A protein surface that mixes exposed aromatic rings with charged groups poses a double problem: a binder must cover the nonpolar patches while giving nearby polar groups partners in place of water. The target here, a START domain-containing protein from Gammaproteobacteria, presented such a site, with tryptophans, tyrosines and methionines lying among carboxylates and a lysine. All structures and outcomes were computed, and none was tested by experiment.

Target sequence: MPLQKMSSFRALVASSALLFSSVTLANDWQLDMDENGIQLYTKESQSSPLKQVKVVTNVKASLSSLVSFLSDHSAFPEWMDKVAKVEKLKDISEKESITYTVVDAPWPERDRDSVLYSRWEQNPETLVVTKKVFSEPQYLNKDSSMIRSPSFEAEWVLTPKSGGMVEVAYTSDYDPGGDVQGWLLDMFTYEMPYNTIKNLKASALGKYEGAKFAFIKEPVGGKVAMTQ

Starting binder sequence: DDDDLEEEIAELVESLRRSRGGEVIGLYFGIRSALEDEDLADEAVSILEYLRRRYPGSDDPDIDRLIALVRRYAENNDDDDAAAAAA

Here is the predicted structure of the unmutated complex.
């Protein structure tokens, strides 16, 4: 695993986890920011020089409206930070798609591109909705003007809460490829997913109200059961 | 000397974080990463180039002060690289 002179957060967590039990705290999410109703966590990656990032917030919305919002790929550049372009390559079903994504890199880096497979699922017991995203870097020939990202994995988890609220959790494990300076990597680690969730939280979801999906069941009156 | 400059940079970035919040979140964590790994001397030139491009002629005196502090740090630690970045 390449070392990028990463932060003291990693060293502290790893030390504590190894001393306490067979359960390692090095695999636990570390809270790095809690501001404006948004929590940002980081964790070491097993496959990337970047840390994994998890960003959590709560919004008032139906599950279907959020699924519709997160499936409107042509609108992604309007709210997903650093995303310059998203094109749908294949619409497999209402649950599965393949897209082409271009991410603006911070100067002096070249932009990155990715081919992403995504799949929606709902847990029938908890009603939690998940969008899993995996890169398919060999699906398209490389564009010589860009760096093909060697790997990207992400997950959106939509957890229904009381009062018409949904907890939105986004995680990513991203290897942008190329030689990236350590401070730039940490900038990407925090800025890109944080601003994306901030923009989601600020988005007007009203135009997606009334959306319905065969695979989505909305919570009915009463409490929603949740898994731990 | 250099420890004093690093401390001033760290305090200023923390102050910016408190006053600007998410507007400077990437800058805050990027600078913290450079400071924590004790590689600020290696990264100071690229940080100056980023600050000059991202904040060209800002009316924010804290950003202007941050640029000045990082420039002084770079000059104290690397003659050749600091001179190239300061241009």

The binder, a helical miniprotein of 87 residues, met the target mainly through its second and third helices. Each mutant was made from, and compared with, the working design, meaning the best sequence up to that point.

The first mutant changed glutamate 23 to aspartate and phenylalanine 29 to tyrosine, both in helix 2. Glu23 had no steady partner, while Phe29 rested against target Tyr190. The pair far outperformed the start in silico and became the working design. The binder shifted, its Asp23 forming a salt bridge with target Lys198 and its Tyr29 hydrogen bonding to the backbone of target Asp32 while still touching Tyr190. Binder Glu43 gained hydrogen bonds to the target backbone at Gly182 and Trp183, and binder Val45 reached target Trp107, although binder Arg17 left target Met33. The new polar links probably anchored helix 2, but neither substitution could be credited alone.

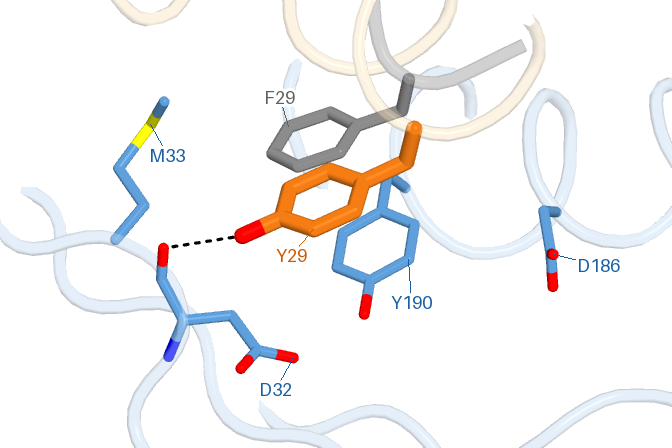
Phenylalanine 29 to tyrosine, with the old side chain gray, the new one orange, and target Asp32, Met33, Asp186 and Tyr190 blue. Each close-up shows one of several predicted models, with close polar atoms joined by dashes; the discussion ignores those that don't recur across predictions.

The second mutant combined valine 13 to alanine, tyrosine 29 to phenylalanine and isoleucine 47 to leucine. Val13 in helix 1 had no lasting target contact, Tyr29 held target Asp32 and Tyr190, and Ile47 in helix 3 lay against target Trp183. It ranked far worse. In a shifted pose, Leu47 still met Trp183 and Phe29 touched target Asp32, Leu40 and Tyr190, but the hydrogen bonds to the target backbone at Asp32 and Gly182 were gone. The missing hydroxyl was a plausible cause, though it was not tested alone.

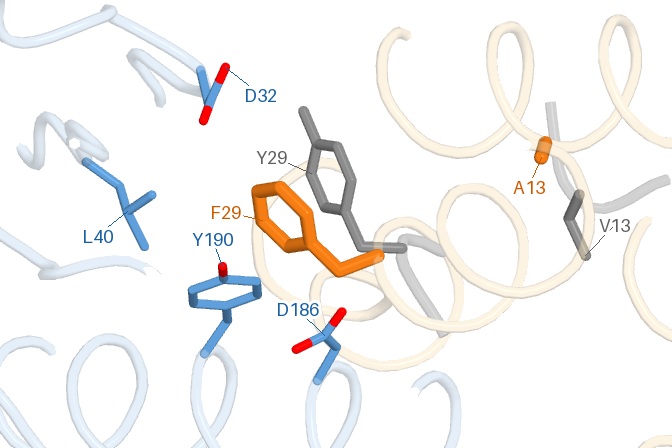
Tyrosine 29 to phenylalanine and valine 13 to alanine, with target Asp32, Leu40, Asp186 and Tyr190.

Next came aspartate 3 to lysine in helix 1 and glutamate 38 to alanine in a loop. Neither original residue had a steady target partner. The mutant came out far behind in the prediction and could not be placed reliably on the target. The contacts did not explain this result.

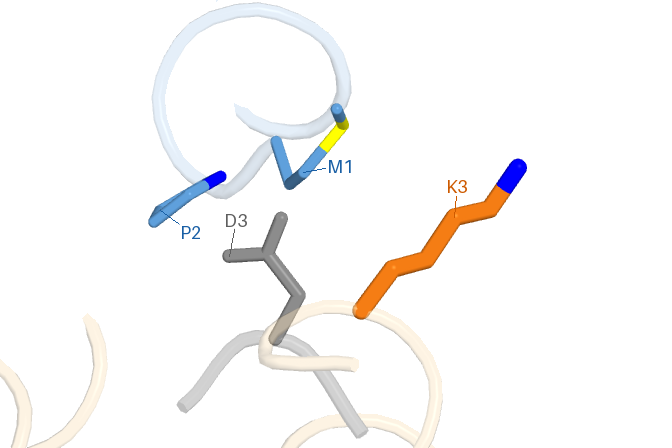
Aspartate 3 to lysine, overlaid on the working design's pose, with target Met1 and Pro2.

Aspartate 23 to serine and tyrosine 29 to phenylalanine altered the residues that engaged target Lys198 and target Asp32 and Tyr190, respectively. The combination was predicted to be strongly deleterious, and its binding mode was uncertain. Serine lacks the charge for a salt bridge and phenylalanine lacks a hydroxyl, so both polar anchors had probably been removed.

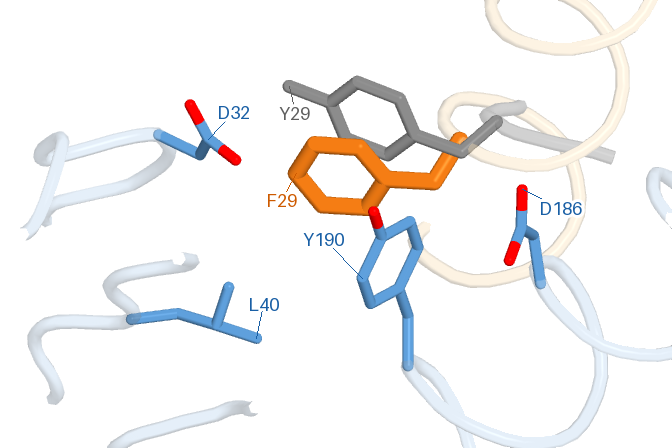
Tyrosine 29 to phenylalanine, beside target Asp32, Leu40, Asp186 and Tyr190.

The fifth mutant paired tyrosine 29 to methionine with aspartate 42 to arginine. Tyr29 sat against target Asp32 and Tyr190, whereas Asp42 in helix 3 only grazed target Gln181. It scored far below the working design, with no dependable model of the complex. Flexible methionine offers neither a ring nor a hydroxyl, which may have mattered, as may the charge reversal at position 42.

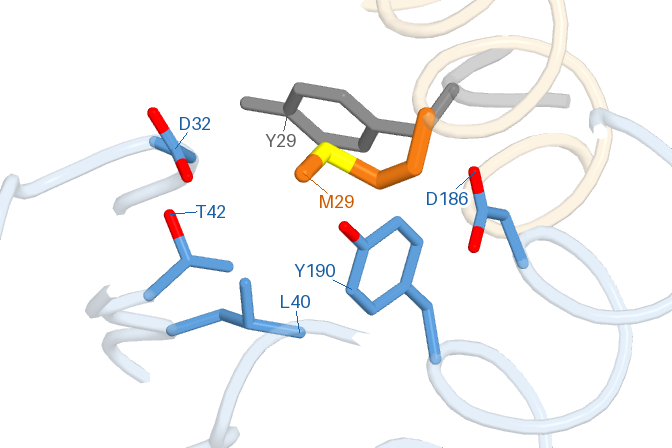
Tyrosine 29 to methionine, among target Asp32, Leu40, Thr42, Asp186 and Tyr190.

Glycine 21 to glutamate, aspartate 23 to glutamate and alanine 34 to serine followed. The loop residue Gly21 brushed target Met33 and Glu35, Asp23 paired with target Lys198, and Ala34 in helix 2 lightly touched target Trp183. This mutant underperformed by a wide margin in silico, and its position was unresolved. A carboxylate at 21 might have repelled Glu35, and the longer acid at 23 might have suited the salt bridge poorly.

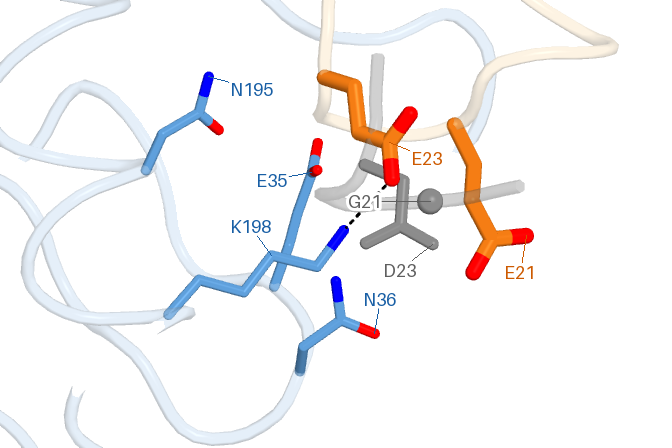
Aspartate 23 to glutamate and glycine 21 to glutamate, with target Glu35, Asn36, Asn195 and Lys198.

The seventh mutant carried serine 33 to valine, valine 45 to tryptophan and glutamate 49 to isoleucine. Ser33 in helix 2 hydrogen bonded to target Asp186, while Val45 and Glu49 in helix 3 leaned on target Trp107. It ranked much worse and yielded no trustworthy contacts. A valine side chain could not replace the serine hydrogen bond, and tryptophan may have been too bulky beside Trp107.

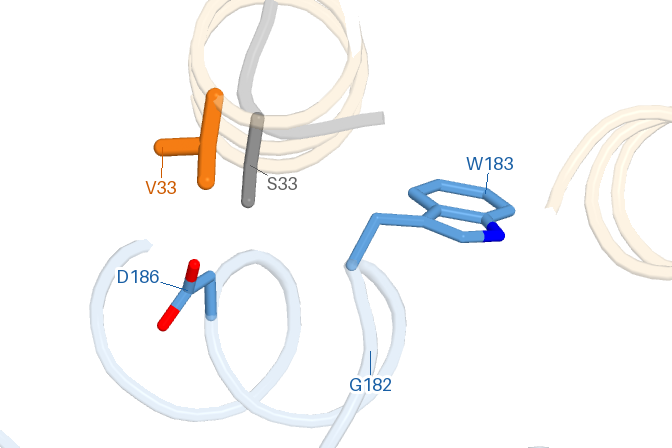
Serine 33 to valine, near target Gly182, Trp183 and Asp186.

Arginine 17 to glutamine was then combined with leucine 27 to glutamate. Arg17 in helix 1 formed a salt bridge with target Glu35, and Leu27 in helix 2 skimmed target Met187 and Glu191. The prediction put this mutant far behind, without a settled pose. Losing an ion pair and bringing an acid near Glu191 were both plausible costs.

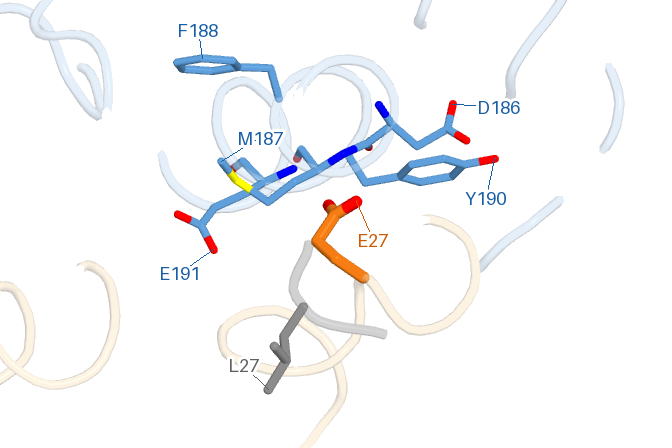
Leucine 27 to glutamate, overlaid on the working design's pose, with target Asp186, Met187, Phe188, Tyr190 and Glu191.

The ninth mutant changed aspartate 3 to valine, where there was no steady contact, and tyrosine 29 to valine, at the contact with target Asp32 and Tyr190. It scored far below the working design, and no reliable complex emerged. Valine was probably too short to fill the ring's place, and its branched side chain is also a modest helix former.

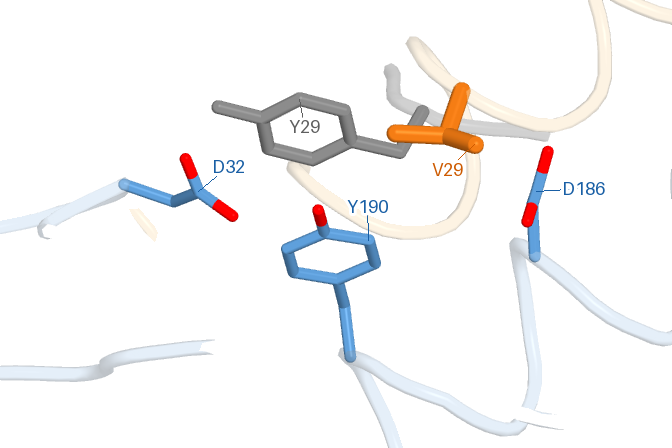
Tyrosine 29 to valine, superposed on the working design's pose, with target Asp32, Asp186 and Tyr190.

Leucine 27 to tyrosine and glycine 30 to valine both enlarged residues in helix 2. Leu27 made glancing contact with target Met187 and Glu191, and Gly30 with target Trp183, Asp186 and Met187. Together they were predicted to be highly deleterious, leaving the interface undefined. Glycine may have let the helix approach the target closely, so that added bulk pushed the two apart.

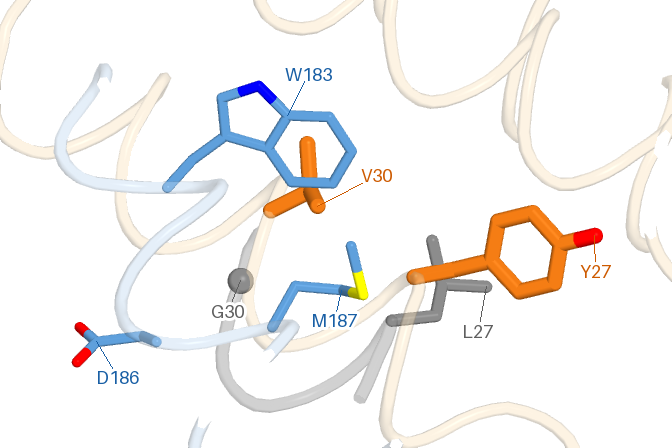
Glycine 30 to valine and leucine 27 to tyrosine, overlaid on the working design's pose, with target Trp183, Asp186 and Met187.

The eleventh mutant joined aspartate 3 to glutamine, arginine 17 to glutamate and glutamate 36 to alanine. Asp3 lacked a stable partner, Arg17 paired with target Glu35, and Glu36 in helix 2 just reached target Met6 and Arg10. It ranked far worse and could not be positioned with confidence. The reversal at 17 could have turned attraction to Glu35 into repulsion.

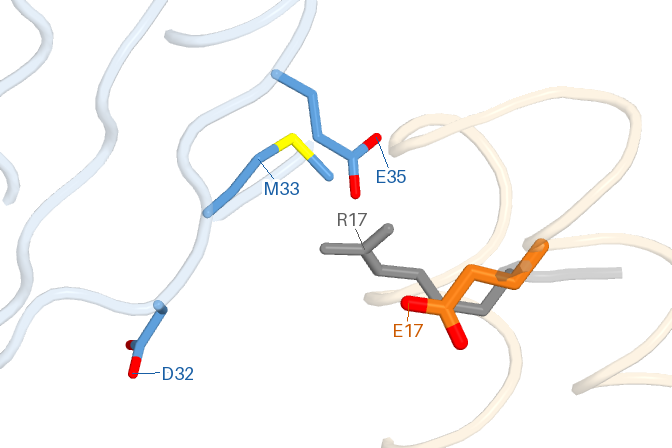
Arginine 17 to glutamate, superposed on the working design's pose, with target Asp32, Met33 and Glu35.

Isoleucine 25 to valine, glutamate 38 to lysine and isoleucine 47 to leucine came next. Ile25 in helix 2 nestled among target Met33, Tyr190 and Tyr194, Glu38 had no steady contact, and Ile47 met target Trp183. The mutant greatly underperformed in silico, with no clear binding mode. Even conservative changes of shape might have loosened the nonpolar packing, although the loop's charge reversal could also have contributed.

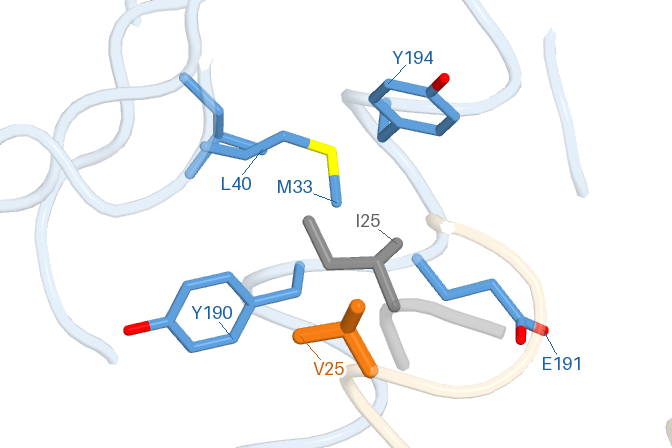
Isoleucine 25 to valine, overlaid on the working design's pose, with target Met33, Leu40, Tyr190, Glu191 and Tyr194.

The thirteenth mutant made three substitutions: glycine 22 to glutamate, glutamate 36 to arginine and glutamate 38 to alanine. The backbone of Gly22, at the start of helix 2, hydrogen bonded to target Glu35; Glu36 grazed target Met6 and Arg10, and Glu38 had no regular partner. It came out far behind in the prediction, its placement doubtful. An acid at 22 might have repelled Glu35 and disrupted that bond.

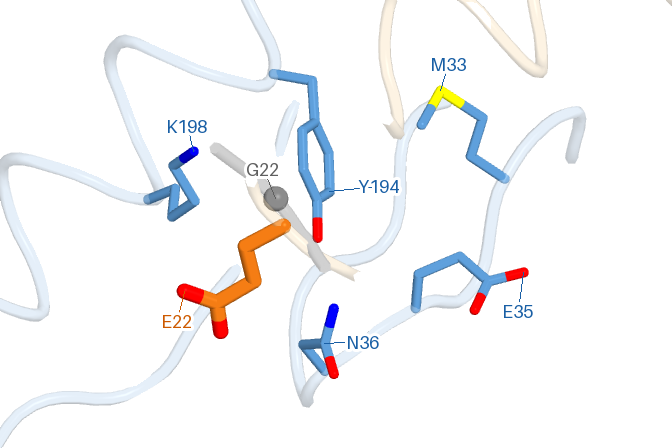
Glycine 22 to glutamate, with target Met33, Glu35, Asn36, Tyr194 and Lys198.

Glycine 26 to asparagine accompanied glutamate 36 to methionine. Both helix 2 residues touched the target only faintly, Gly26 at Met187, Tyr190 and Glu191, and Glu36 at Met6 and Arg10. The pair ranked much worse and gave no credible pose. Like position 30, position 26 may have had little room for a side chain.

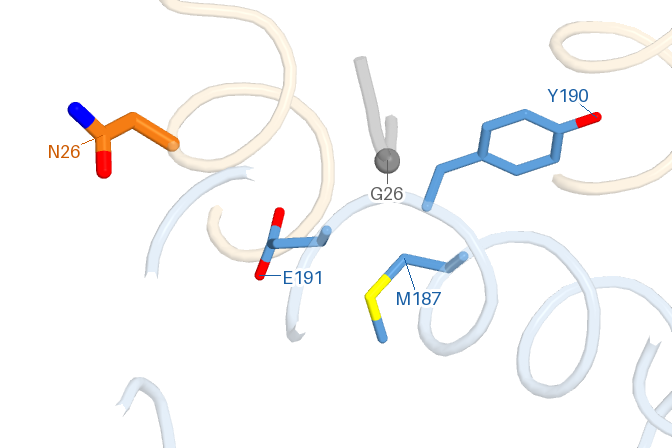
Glycine 26 to asparagine, superposed on the working design's pose, with target Met187, Tyr190 and Glu191.

The fifteenth mutant combined glutamate 6 to alanine, serine 33 to arginine and glutamate 43 to aspartate. Glu6 in helix 1 had no steady contact, and Ser33 hydrogen bonded to target Asp186. Glu43 in helix 3 touched target Gln181 and Trp183 and bonded to the target backbone at Gly182 and Trp183. The mutant ranked better and became the working design. Arg33 formed a salt bridge with Asp186 and lay along Gly182 and Trp183. Asp43 still touched Trp183 but lacked the backbone bonds, and Ala6 had no partner. Arginine's charge and long side chain offered the likeliest explanation, though no mutant isolated it.

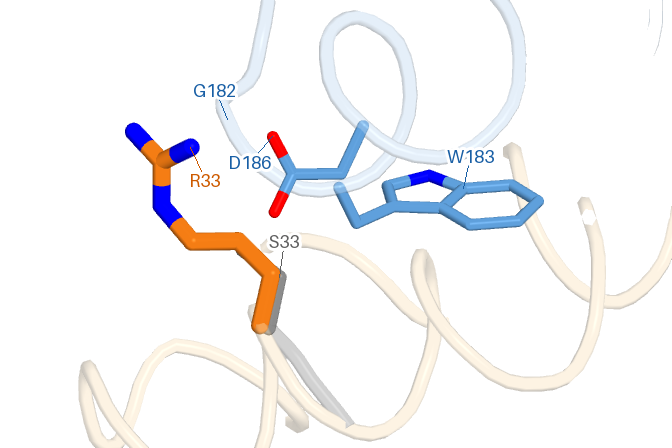
Serine 33 to arginine, near target Gly182, Trp183 and Asp186.

On this background, aspartate 23 to asparagine was paired with isoleucine 25 to methionine. Asp23 bridged to target Lys198, and Ile25 sat against target Met33, Tyr190 and Tyr194. The mutant scored far below the working design, and its contacts could not be assigned. The neutral amide presumably gave up the ion pair, while methionine may have fitted the nonpolar patch less well.

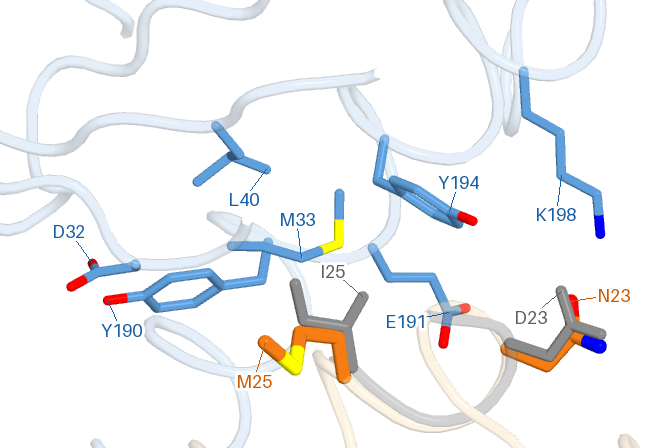
Isoleucine 25 to methionine and aspartate 23 to asparagine, overlaid on the working design's pose, with target residues including Met33, Tyr190, Tyr194 and Lys198.

The best design overall was the fifteenth mutant, which ranked far better than the start and had a confidently predicted interface. It retained Asp23 and Tyr29 from the first mutant and added Ala6, Arg33 and Asp43.

Final binder sequence: DDDDLAEEIAELVESLRRSRGGDVIGLYYGIRRALEDEDLADDAVSILEYLRRRYPGSDDPDIDRLIALVRRYAENNDDDDAAAAAA

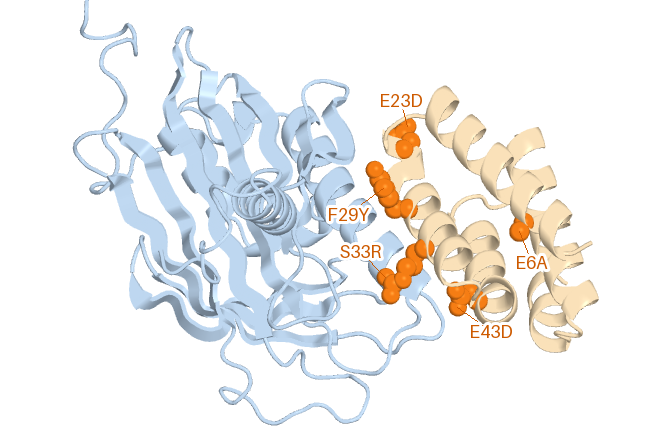
The final complex, with the target pale blue, the binder pale orange and the side chains that differ from the start as orange spheres.

For this target, the predictions favored nonpolar packing bordered by matched polar partners. On binder helix 2, that meant a short acid at 23 for target Lys198, isoleucine at 25 for target Met33, Tyr190 and Tyr194, tyrosine at 29 for target Tyr190 and the Asp32 backbone, and arginine at 33 for target Asp186. Binder Arg17 and the Gly22 backbone served target Glu35. On helix 3, binder Val45, Ser46, Glu49 and Arg53 covered target Trp107, while binder Asp43, Ser46, Ile47 and Tyr50 gathered around target Trp183. Positions 46, 50 and 53 were never varied, so their preferences remained unknown.

The predictions disfavored mutants that enlarged the binder's glycines at 21, 22, 26 or 30, placed acids near target Glu35 or Glu191, or replaced binder Asp23, Ile25 or Tyr29. Because every mutant carried several substitutions, and one fell far behind without altering any steady contact residue, these preferences remained inferences. The pattern they best supported was to keep side chains small where helix 2 passed closest, preserve the packing on the target's aromatic rings, and meet its flanking charges with opposite ones.